Student: The target is large ribosomal subunit protein bL25 from Clostridiaceae, possibly just one domain of it. Its site consists mainly of strands and loops, with a helical patch, and mixes charged side chains with aromatic and aliphatic ones.

The target sequence: MTNVAFNISERNESGKVVRRRGEIPCVLYGEHLEKPISAKITRGEVDKLLTCAKSSILSLNLNGTTENCVVKELQKDNYGKVIHIDFQYVNKDENIKLGIPVIYTGQGLLESKRLFLETFLSEVELYGEADKFPENIEFDVSTFNYGDTVLAGDLKLEEGMKLVTNSDVVLAKVDGNNAVEEDTEE

The starting minibinder, 91 residues long: SLRERFERKIRRIAELLEKLDPNVEVKNVGNGPDGFDAKGKLAAYIFRRRDDGDDDNPEVQEIVEKHQKYGYTLEEYDAVIADLEEAERRQ

The two are predicted to dock like this:
């Protein structure tokens, strides 16, 4: 069982009114729709949704009809509270574009060298079949040294996945300082 | 490039909407790597989100209804821009 089901409701009220009433506004779009659907979702359903991988294909239940979708975009306020969600209807073998998190391994070895990884971009955009996206992309930085960078083009992608993010984009940089050594006592 | 031409038109529409009705958004929802869907259209919507609850601009509402669909050619975007520019001139 790979699809998780979520109940949503159509709305006529504004997103501001929806949020004031304790729910979260959302929009649904897809090529079979003449126009997007304005909807709302309970906070409890959103809490369940947040336990799913970004790449999960979800079942949305609206007016007794269930269709597959992905979370295309999720907006949060400054406190991390979800304030709006975009859902895009998909067929599981359809090619789509989706942002996928990059997870770095080996940072402990950097720390032993008094180095750290400064991240600039936590996700890259991939293109491929909707049901074949990875949950994340791992990249090992254990052998990296001061000034080394991770480019989007350095990522190793599974067969069938294509990088949409420009390959020259810098995702992370190994930084560190000899500030303790440079901050010698005067 | 063709992508840059589409992006300029979308930017122009967004600029006009910001002046005329900031609750209406043009949003590229295309799934292809160049912003096109499998049918070769730039999949975008022009739609009202109604996030702040302000009253609709009736001229913009008519334009959105006239052009509402799941994707636009360059010429179709130009038709939207022309209608929005006409509405801007009337203000």
């Amino acid at each position: 069982m790979t699809n998780v089901a979520f109940n949503i409701s159509e709305r006529n009220e504004s997103g501001k009114v929806v949020r004031r009433r304790g729910e979260i506004p959302c929009v649904l779009y897809g090529e079979h729709l003449e126009k997007p659907i304005s909807a709302k979702i309970t906070r409890g359903e959103v809490d369940k949704l947040l336990t799913c991988a970004k790449s999960s294909i979800l079942s949305l239940n609206l007016n007794g009809t269930t269709e597959n979708c992905v979370v295309k975009e999720l907006q949060k306020d400054n406190y991390g509270k979800v304030i709006h969600i975009d859902f895009q209807y998909v067929n599981k073998d359809e090619n789509i574009k989706l942002g996928i998190p990059v997870i770095y391994t080996g940072q402990g070895l950097l720390e032993s060298k008094r180095l750290f990884l400064e991240t600039f971009l936590s996700e890259v955009e991939l293109y491929g079949e909707a049901d074949k996206f990875p949950e994340n992309i791992e990249f090992d930085v254990s052998t990296f040294n001061y000034g080394d960078t991770v480019l989007a083009g350095d990522l190793k992608l599974e067969e069938g996945m294509k990088l949409v993010t420009n390959s020259d984009v810098v995702l992370a940089k190994v930084d560190g300082n000899n500030a303790v050594e440079e901050d010698t006592e005067e | 490039s063709l992508r840059e031409r589409f992006e300029r038109k979308i930017r122009r529409i967004a600029e006009l909407l910001e002046k005329l009705d900031p609750n209406v958004e043009v949003k590229n929802v295309g799934n292809g790597p160049d912003g096109f869907d499998a049918k070769g259209k730039l999949a975008a919507y022009i739609f009202r989100r109604r996030d702040d609850g302000d009253d609709d601009n009736p001229e913009v509402q008519e334009i959105v209804e006239k052009h509402q669909k799941y994707g636009y050619t360059l010429e179709e975007y130009d038709a939207v821009i022309a209608d929005l520019e006409e509405a801007e001139r009337r203000q």

Tutor: Every structure and every effect on binding discussed here comes from computation rather than experiment.

Student: Are p.Asn31Lys, p.Leu42Lys and p.Gln68Glu together good or bad for predicted binding?

Tutor: Good, and this design becomes the running best. Binder Asn31 hydrogen-bonds to target Lys72 and the Lys97 backbone. Lys31 instead makes a salt bridge with target Glu94, bonds to the Tyr89 backbone and rests against Gln88, still touching Ile96. Binder residue 68 moves from target Lys35 to Pro36, while residue 42 has no lasting contact either way. The new charge pair plausibly helps, but the three substitutions share the credit.

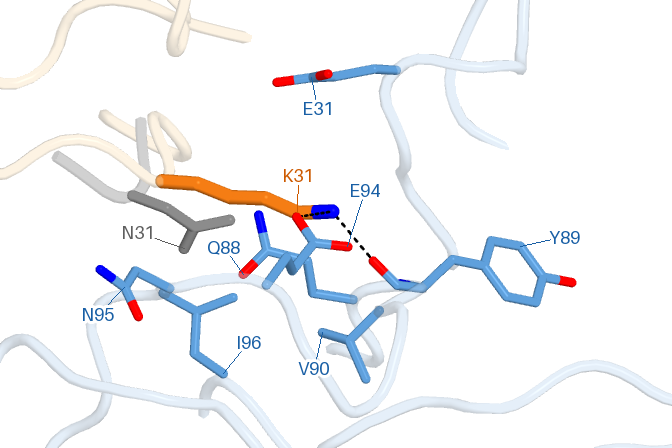
Binder p.Asn31Lys is shown with the old side chain gray, the new one orange, and target residues including Gln88, Tyr89, Glu94 and Ile96 blue. In every panel, a dashed line is a polar contact in that particular model; the discussion ignores those that don't recur across predictions.

Student: Which way does predicted affinity move with p.Lys27Tyr, p.Gly32Leu and p.Pro33Ala?

Tutor: Sharply downward. In the running best, binder Lys27 pairs with target Glu73 and Asp86, and binder Pro33 lies against target Tyr127. Tyrosine cannot supply that positive charge, which may matter, but this design cannot be placed reliably, so its contacts are unknown.

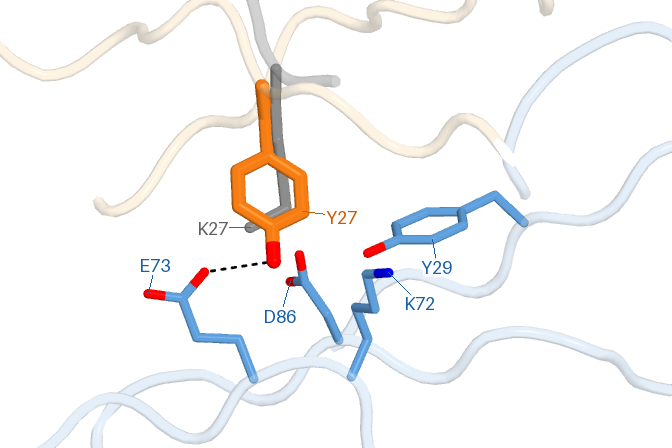
Binder p.Lys27Tyr appears with target Tyr29, Lys72, Glu73 and Asp86.

Student: Is modelled binding better after p.Val29Thr and p.Gly32Tyr, or not?

Tutor: Not. It's far worse, again without a trustworthy bound arrangement. Binder Val29 normally sits against target Tyr29, while Gly32 only grazes the target. Threonine may suit the ring less well, or the loop may need glycine's flexibility; both designs replacing Gly32 carry other changes.

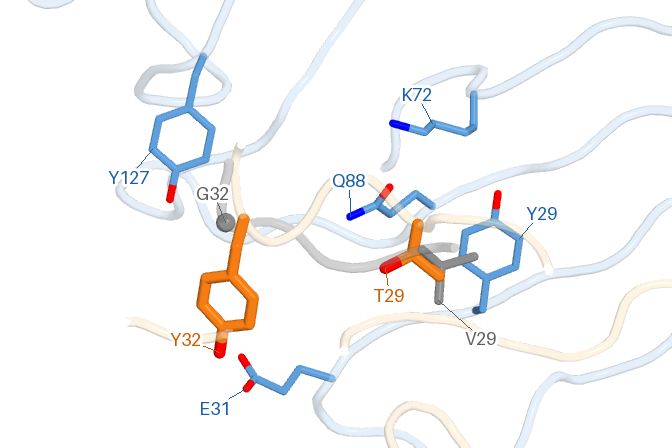
Binder p.Val29Thr and p.Gly32Tyr appear with target Tyr29, Gln88 and Tyr127.

Student: Were the binder to carry p.Tyr70Lys, how would it fare against the running best?

Tutor: Likely worse, the prediction says. Binder Tyr70, in a loop, lies across target Gly30 and Glu31. Lysine keeps the backbone bond to Glu34 and adds a hydrogen bond to the Glu31 backbone, but leaves Gly30. A broad ring probably covers this target loop better than a thin chain.

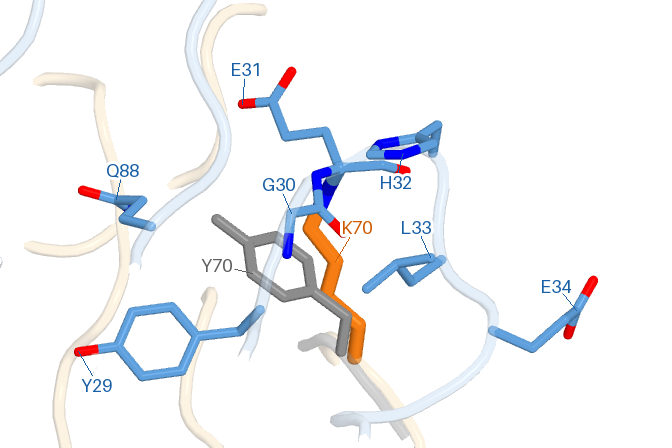
Binder p.Tyr70Lys appears with target Gly30, Glu31 and Glu34.

Student: Tag the p.Lys69Arg design as better, worse or a tie.

Tutor: A predicted tie, so Lys69 stays. Either side chain merely brushes target Glu34, Lys35 and Pro36, so exchanging positive residues in this loop seems to change little.

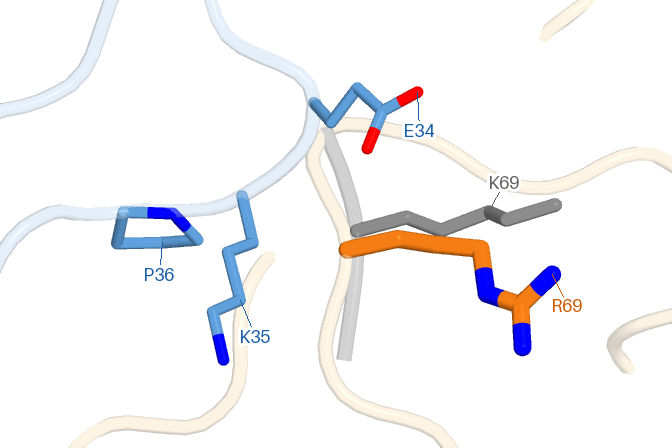
Binder p.Lys69Arg appears with target Glu34, Lys35 and Pro36.

Student: Say whether p.Val29Leu, p.Arg48His and p.Asp51Glu raise predicted binding.

Tutor: They don't; they lower it. Binder Leu29 still meets target Tyr29 but loses the backbone bond to Gln88. On the binder's second strand, Arg48 hydrogen-bonds to target Gln75 and His84 and forms a salt bridge with Asp86; the shorter, mostly neutral histidine reaches only Asp86. Binder Glu51 gains a salt bridge to target Arg11, apparently too little to compensate.

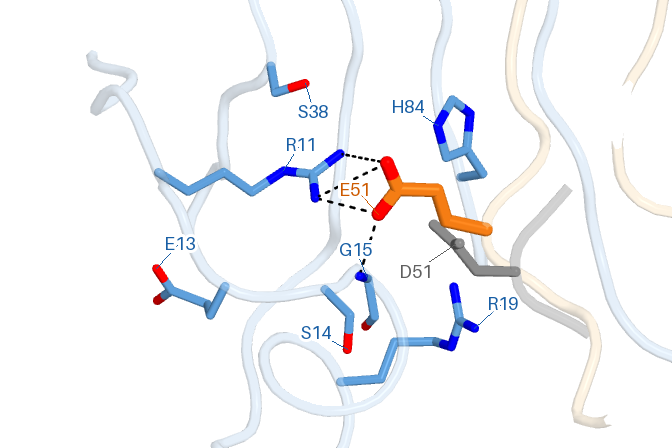
Binder p.Asp51Glu appears with target Arg11, Gly15 and Arg19.

Student: Good or bad for binding: p.Lys31Asp with p.Gly35Asn?

Tutor: Bad, as computed. Binder Asp31 finds target Lys72, but puts a negative charge beside Glu94, the lysine's former partner. Binder Asn35 gains a hydrogen bond to target Lys97, while binder Asn28 and Val29 lose theirs to Lys97 and Gln88. Charge repulsion is a reasonable suspect.

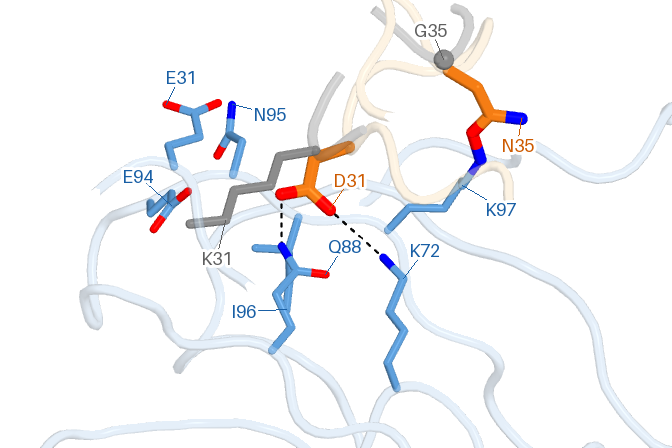
Binder p.Lys31Asp and p.Gly35Asn appear with target Lys72, Glu94 and Lys97.

Student: Where does expected affinity go with p.Val29Phe and p.Arg48Trp?

Tutor: A long way down. Binder Phe29 keeps valine's contacts with target Tyr29 and Gln88, whereas Trp48 holds none of arginine's with Gln75, His84 and Asp86. That points toward the lost polar network, though neither substitution is tested alone.

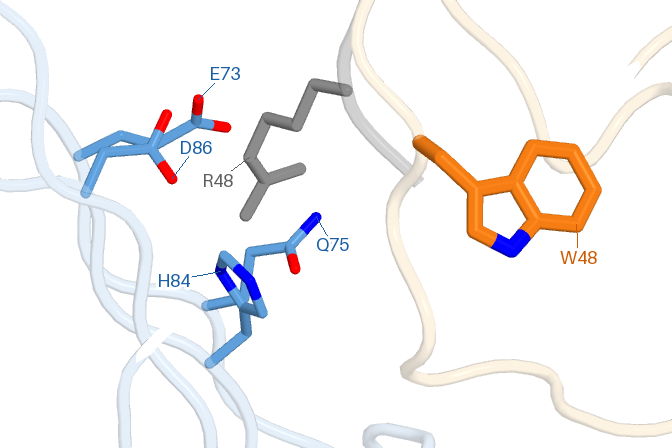
Binder p.Arg48Trp appears with target Glu73, Gln75, His84 and Asp86.

Student: Is binding better after p.Arg49Glu and p.Lys69Glu?

Tutor: No, it's predicted to be worse. Both original residues only skim the target, and the glutamates touch it even less. However, neighbouring binder Arg48 loses its hydrogen bond to target His84 and its packing against Asp86. The charge reversals may act indirectly, near a surface that already carries acidic residues.

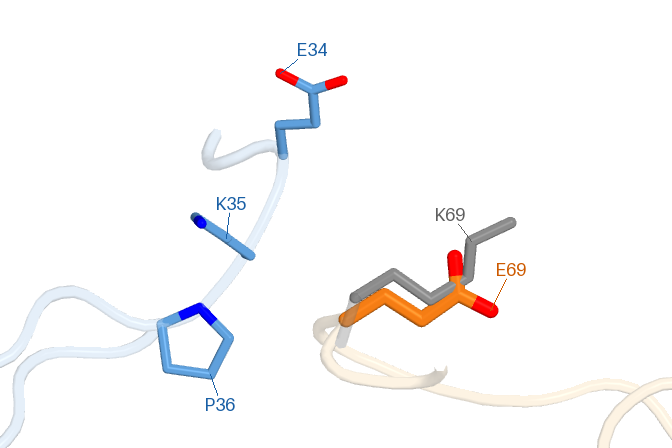
Binder p.Lys69Glu appears with target Glu34, Lys35 and Pro36.

Student: How would a binder carrying p.Glu18Lys and p.Arg49Val compare with the running best?

Tutor: Better, by prediction, and both substitutions carry forward. Binder residue 18, in the first helix, has no stable target contact, and Val49 grazes target His84 just as arginine does. Elsewhere, binder Asp56 gains a salt bridge to target Lys16, but the substituted residues' own contacts don't explain the gain.

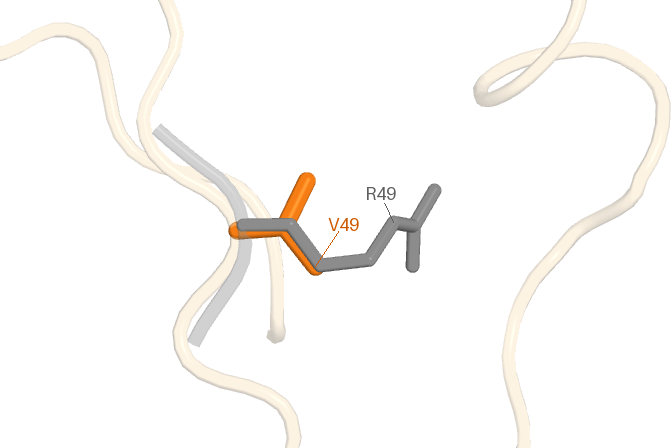
Binder p.Arg49Val appears with no target residue near enough to draw.

Student: Better, worse or tie for p.Lys31Asp, p.Glu68Gln and p.Tyr77Leu?

Tutor: Worse, as modelled. Binder Asp31 again pairs with target Lys72 and loses the Glu94 bridge, this time sitting near the like charge of target Glu31. Binder Gln68 still meets target Pro36, and residue 77 stays off the interface. Both Asp31 designs also lose binder Val29's bond to target Gln88, suggesting that aspartate unsettles this loop.

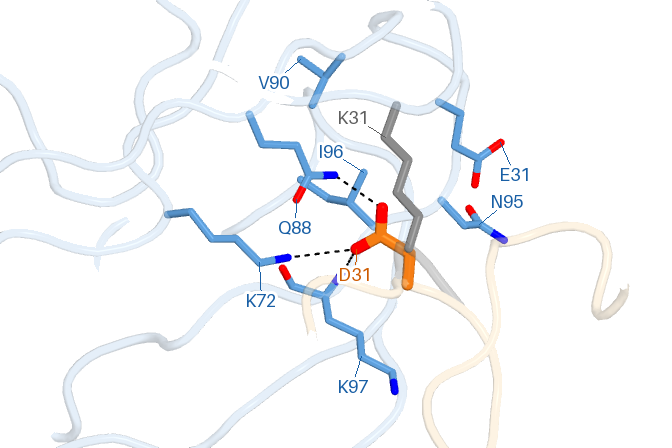
Binder p.Lys31Asp appears with target Glu31, Lys72, Gln88 and Ile96.

Student: Say whether p.Gly30Tyr with p.Arg50Lys raises binding.

Tutor: It doesn't; predicted binding falls. Binder Tyr30, like glycine, hardly reaches target Lys97. Binder Lys50 gives up arginine's salt bridge to target Glu73 and only brushes Arg19, so keeping a charge need not keep its partner. Either loop substitution could be responsible.

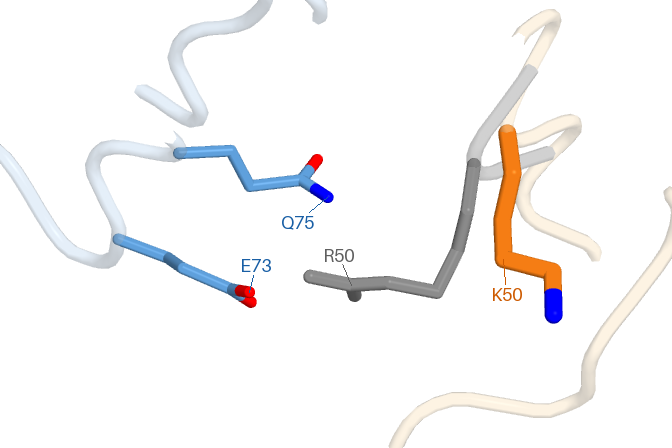
Binder p.Arg50Lys appears with target Glu73 and Gln75.

Student: Is p.Lys31Phe good or bad for binding?

Tutor: Very bad, in the prediction. The binder lysine's contacts with target Gln88, Tyr89, Glu94, Ile96 and Lys97 all vanish, leaving phenylalanine against target Glu31. This lone substitution suggests that the position needs polar bonding as well as packing, and lysine offers both through its charged tip and hydrocarbon stem.

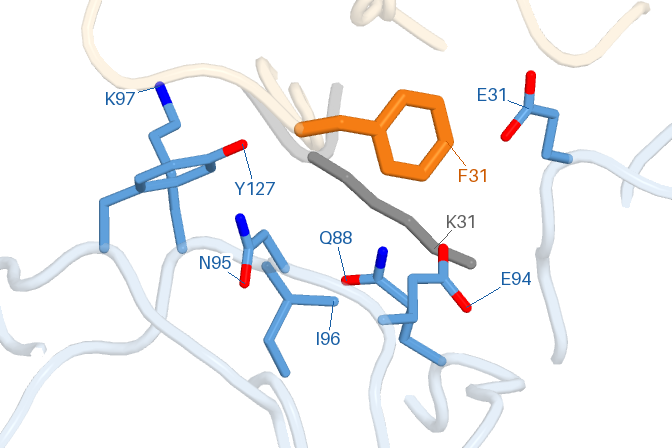
Binder p.Lys31Phe appears with target Glu31, Gln88, Glu94 and Ile96.

Student: In which direction does computed affinity move with p.Gly30Pro?

Tutor: Downward. Binder residue 30 now grazes target Lys72 instead of Lys97, and the binder shifts on the site. Its Val29 loses the backbone bond to target Gln88, and its Ile46 leaves target Tyr29 and Pro36, although some new packing forms. Proline's ring probably restricts a backbone that needs glycine's freedom.

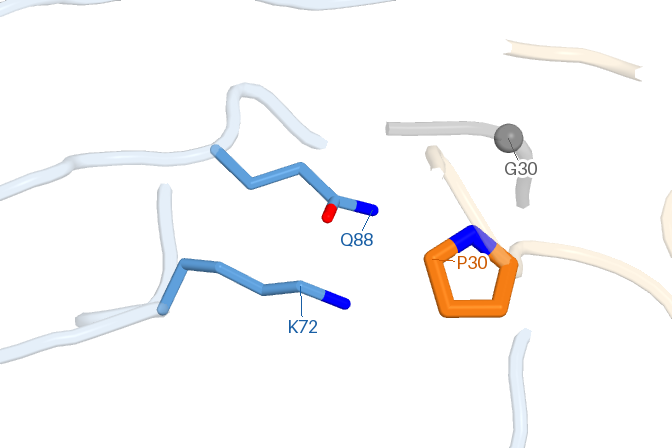
Binder p.Gly30Pro appears with target Lys72 and Gln88.

Student: Is binding better after p.Arg50Phe, or not?

Tutor: Not better; it's predicted to be about the same, so Arg50 stays. The salt bridge to target Glu73 gives way to packing against Ile83 and His84. One kind of contact seems to make up for the other.

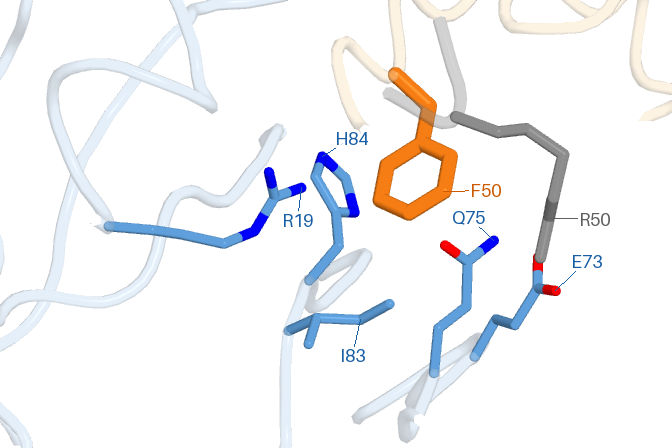
Binder p.Arg50Phe appears with target Glu73, Ile83 and His84.

Student: Were the binder to carry p.Tyr77Phe, how would it fare?

Tutor: It's expected to do better, and it becomes the running best. Neither ring, on the binder's third helix, keeps contact with the target. Binder Glu68 gains packing against target Lys35, but the contacts don't show why removing this hydroxyl helps.

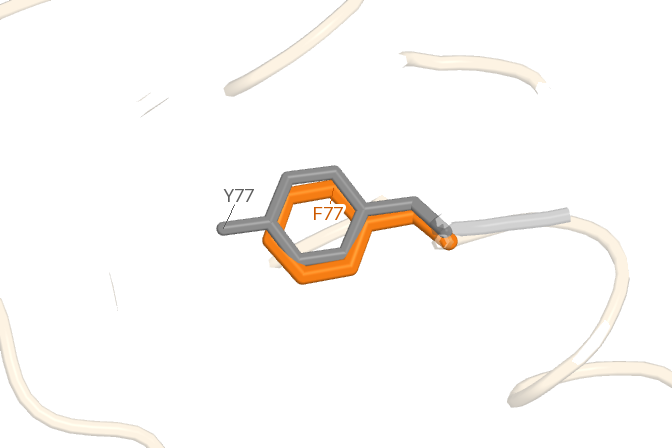
Binder p.Tyr77Phe appears with no target residue close enough to show.

Student: Which design is best overall?

Tutor: That one, predicted to bind far better than the start, with a confidently modelled interface. It carries p.Glu18Lys, p.Asn31Lys, p.Leu42Lys, p.Arg49Val, p.Gln68Glu and p.Tyr77Phe.

Its sequence: SLRERFERKIRRIAELLKKLDPNVEVKNVGKGPDGFDAKGKKAAYIFRVRDDGDDDNPEVQEIVEKHEKYGYTLEEFDAVIADLEEAERRQ

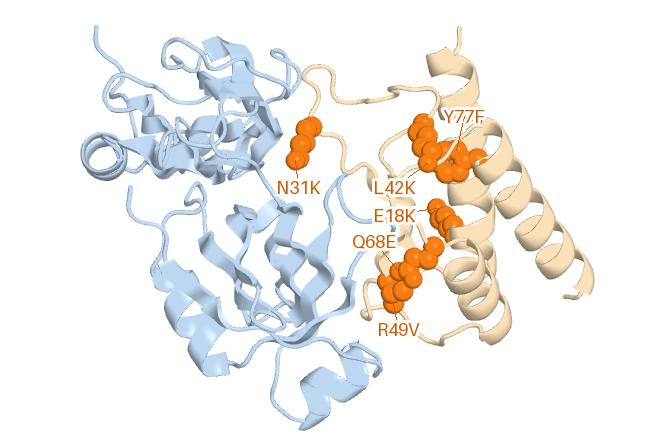
The final complex shows the target in pale blue and the binder in pale orange, with side chains that differ from the start as orange spheres.

Student: What does this target want from a binder?

Tutor: The predictions favor long, positive binder side chains facing the target's acids: Lys31 at Glu94, and Lys27 and Arg48 at Glu73 and Asp86, with the arginine also bonding to Gln75 and His84. Around these, they favor packing, with binder Val29 and Ile46 on target Tyr29, binder Pro33 on target Tyr127, and binder Tyr70 across target Gly30 and Glu31. Binder Asp51 and Glu68 add contacts near target Gly15 and Pro36, respectively, and binder position 50 accepts arginine or phenylalanine.

Single substitutions argue against phenylalanine at binder position 31, proline at 30 and lysine at 70. With less certainty, since the changes come in groups, the predictions also disfavor acids at 31, 49 and 69, bulk at 32, and replacing Lys27, Val29 or Arg48.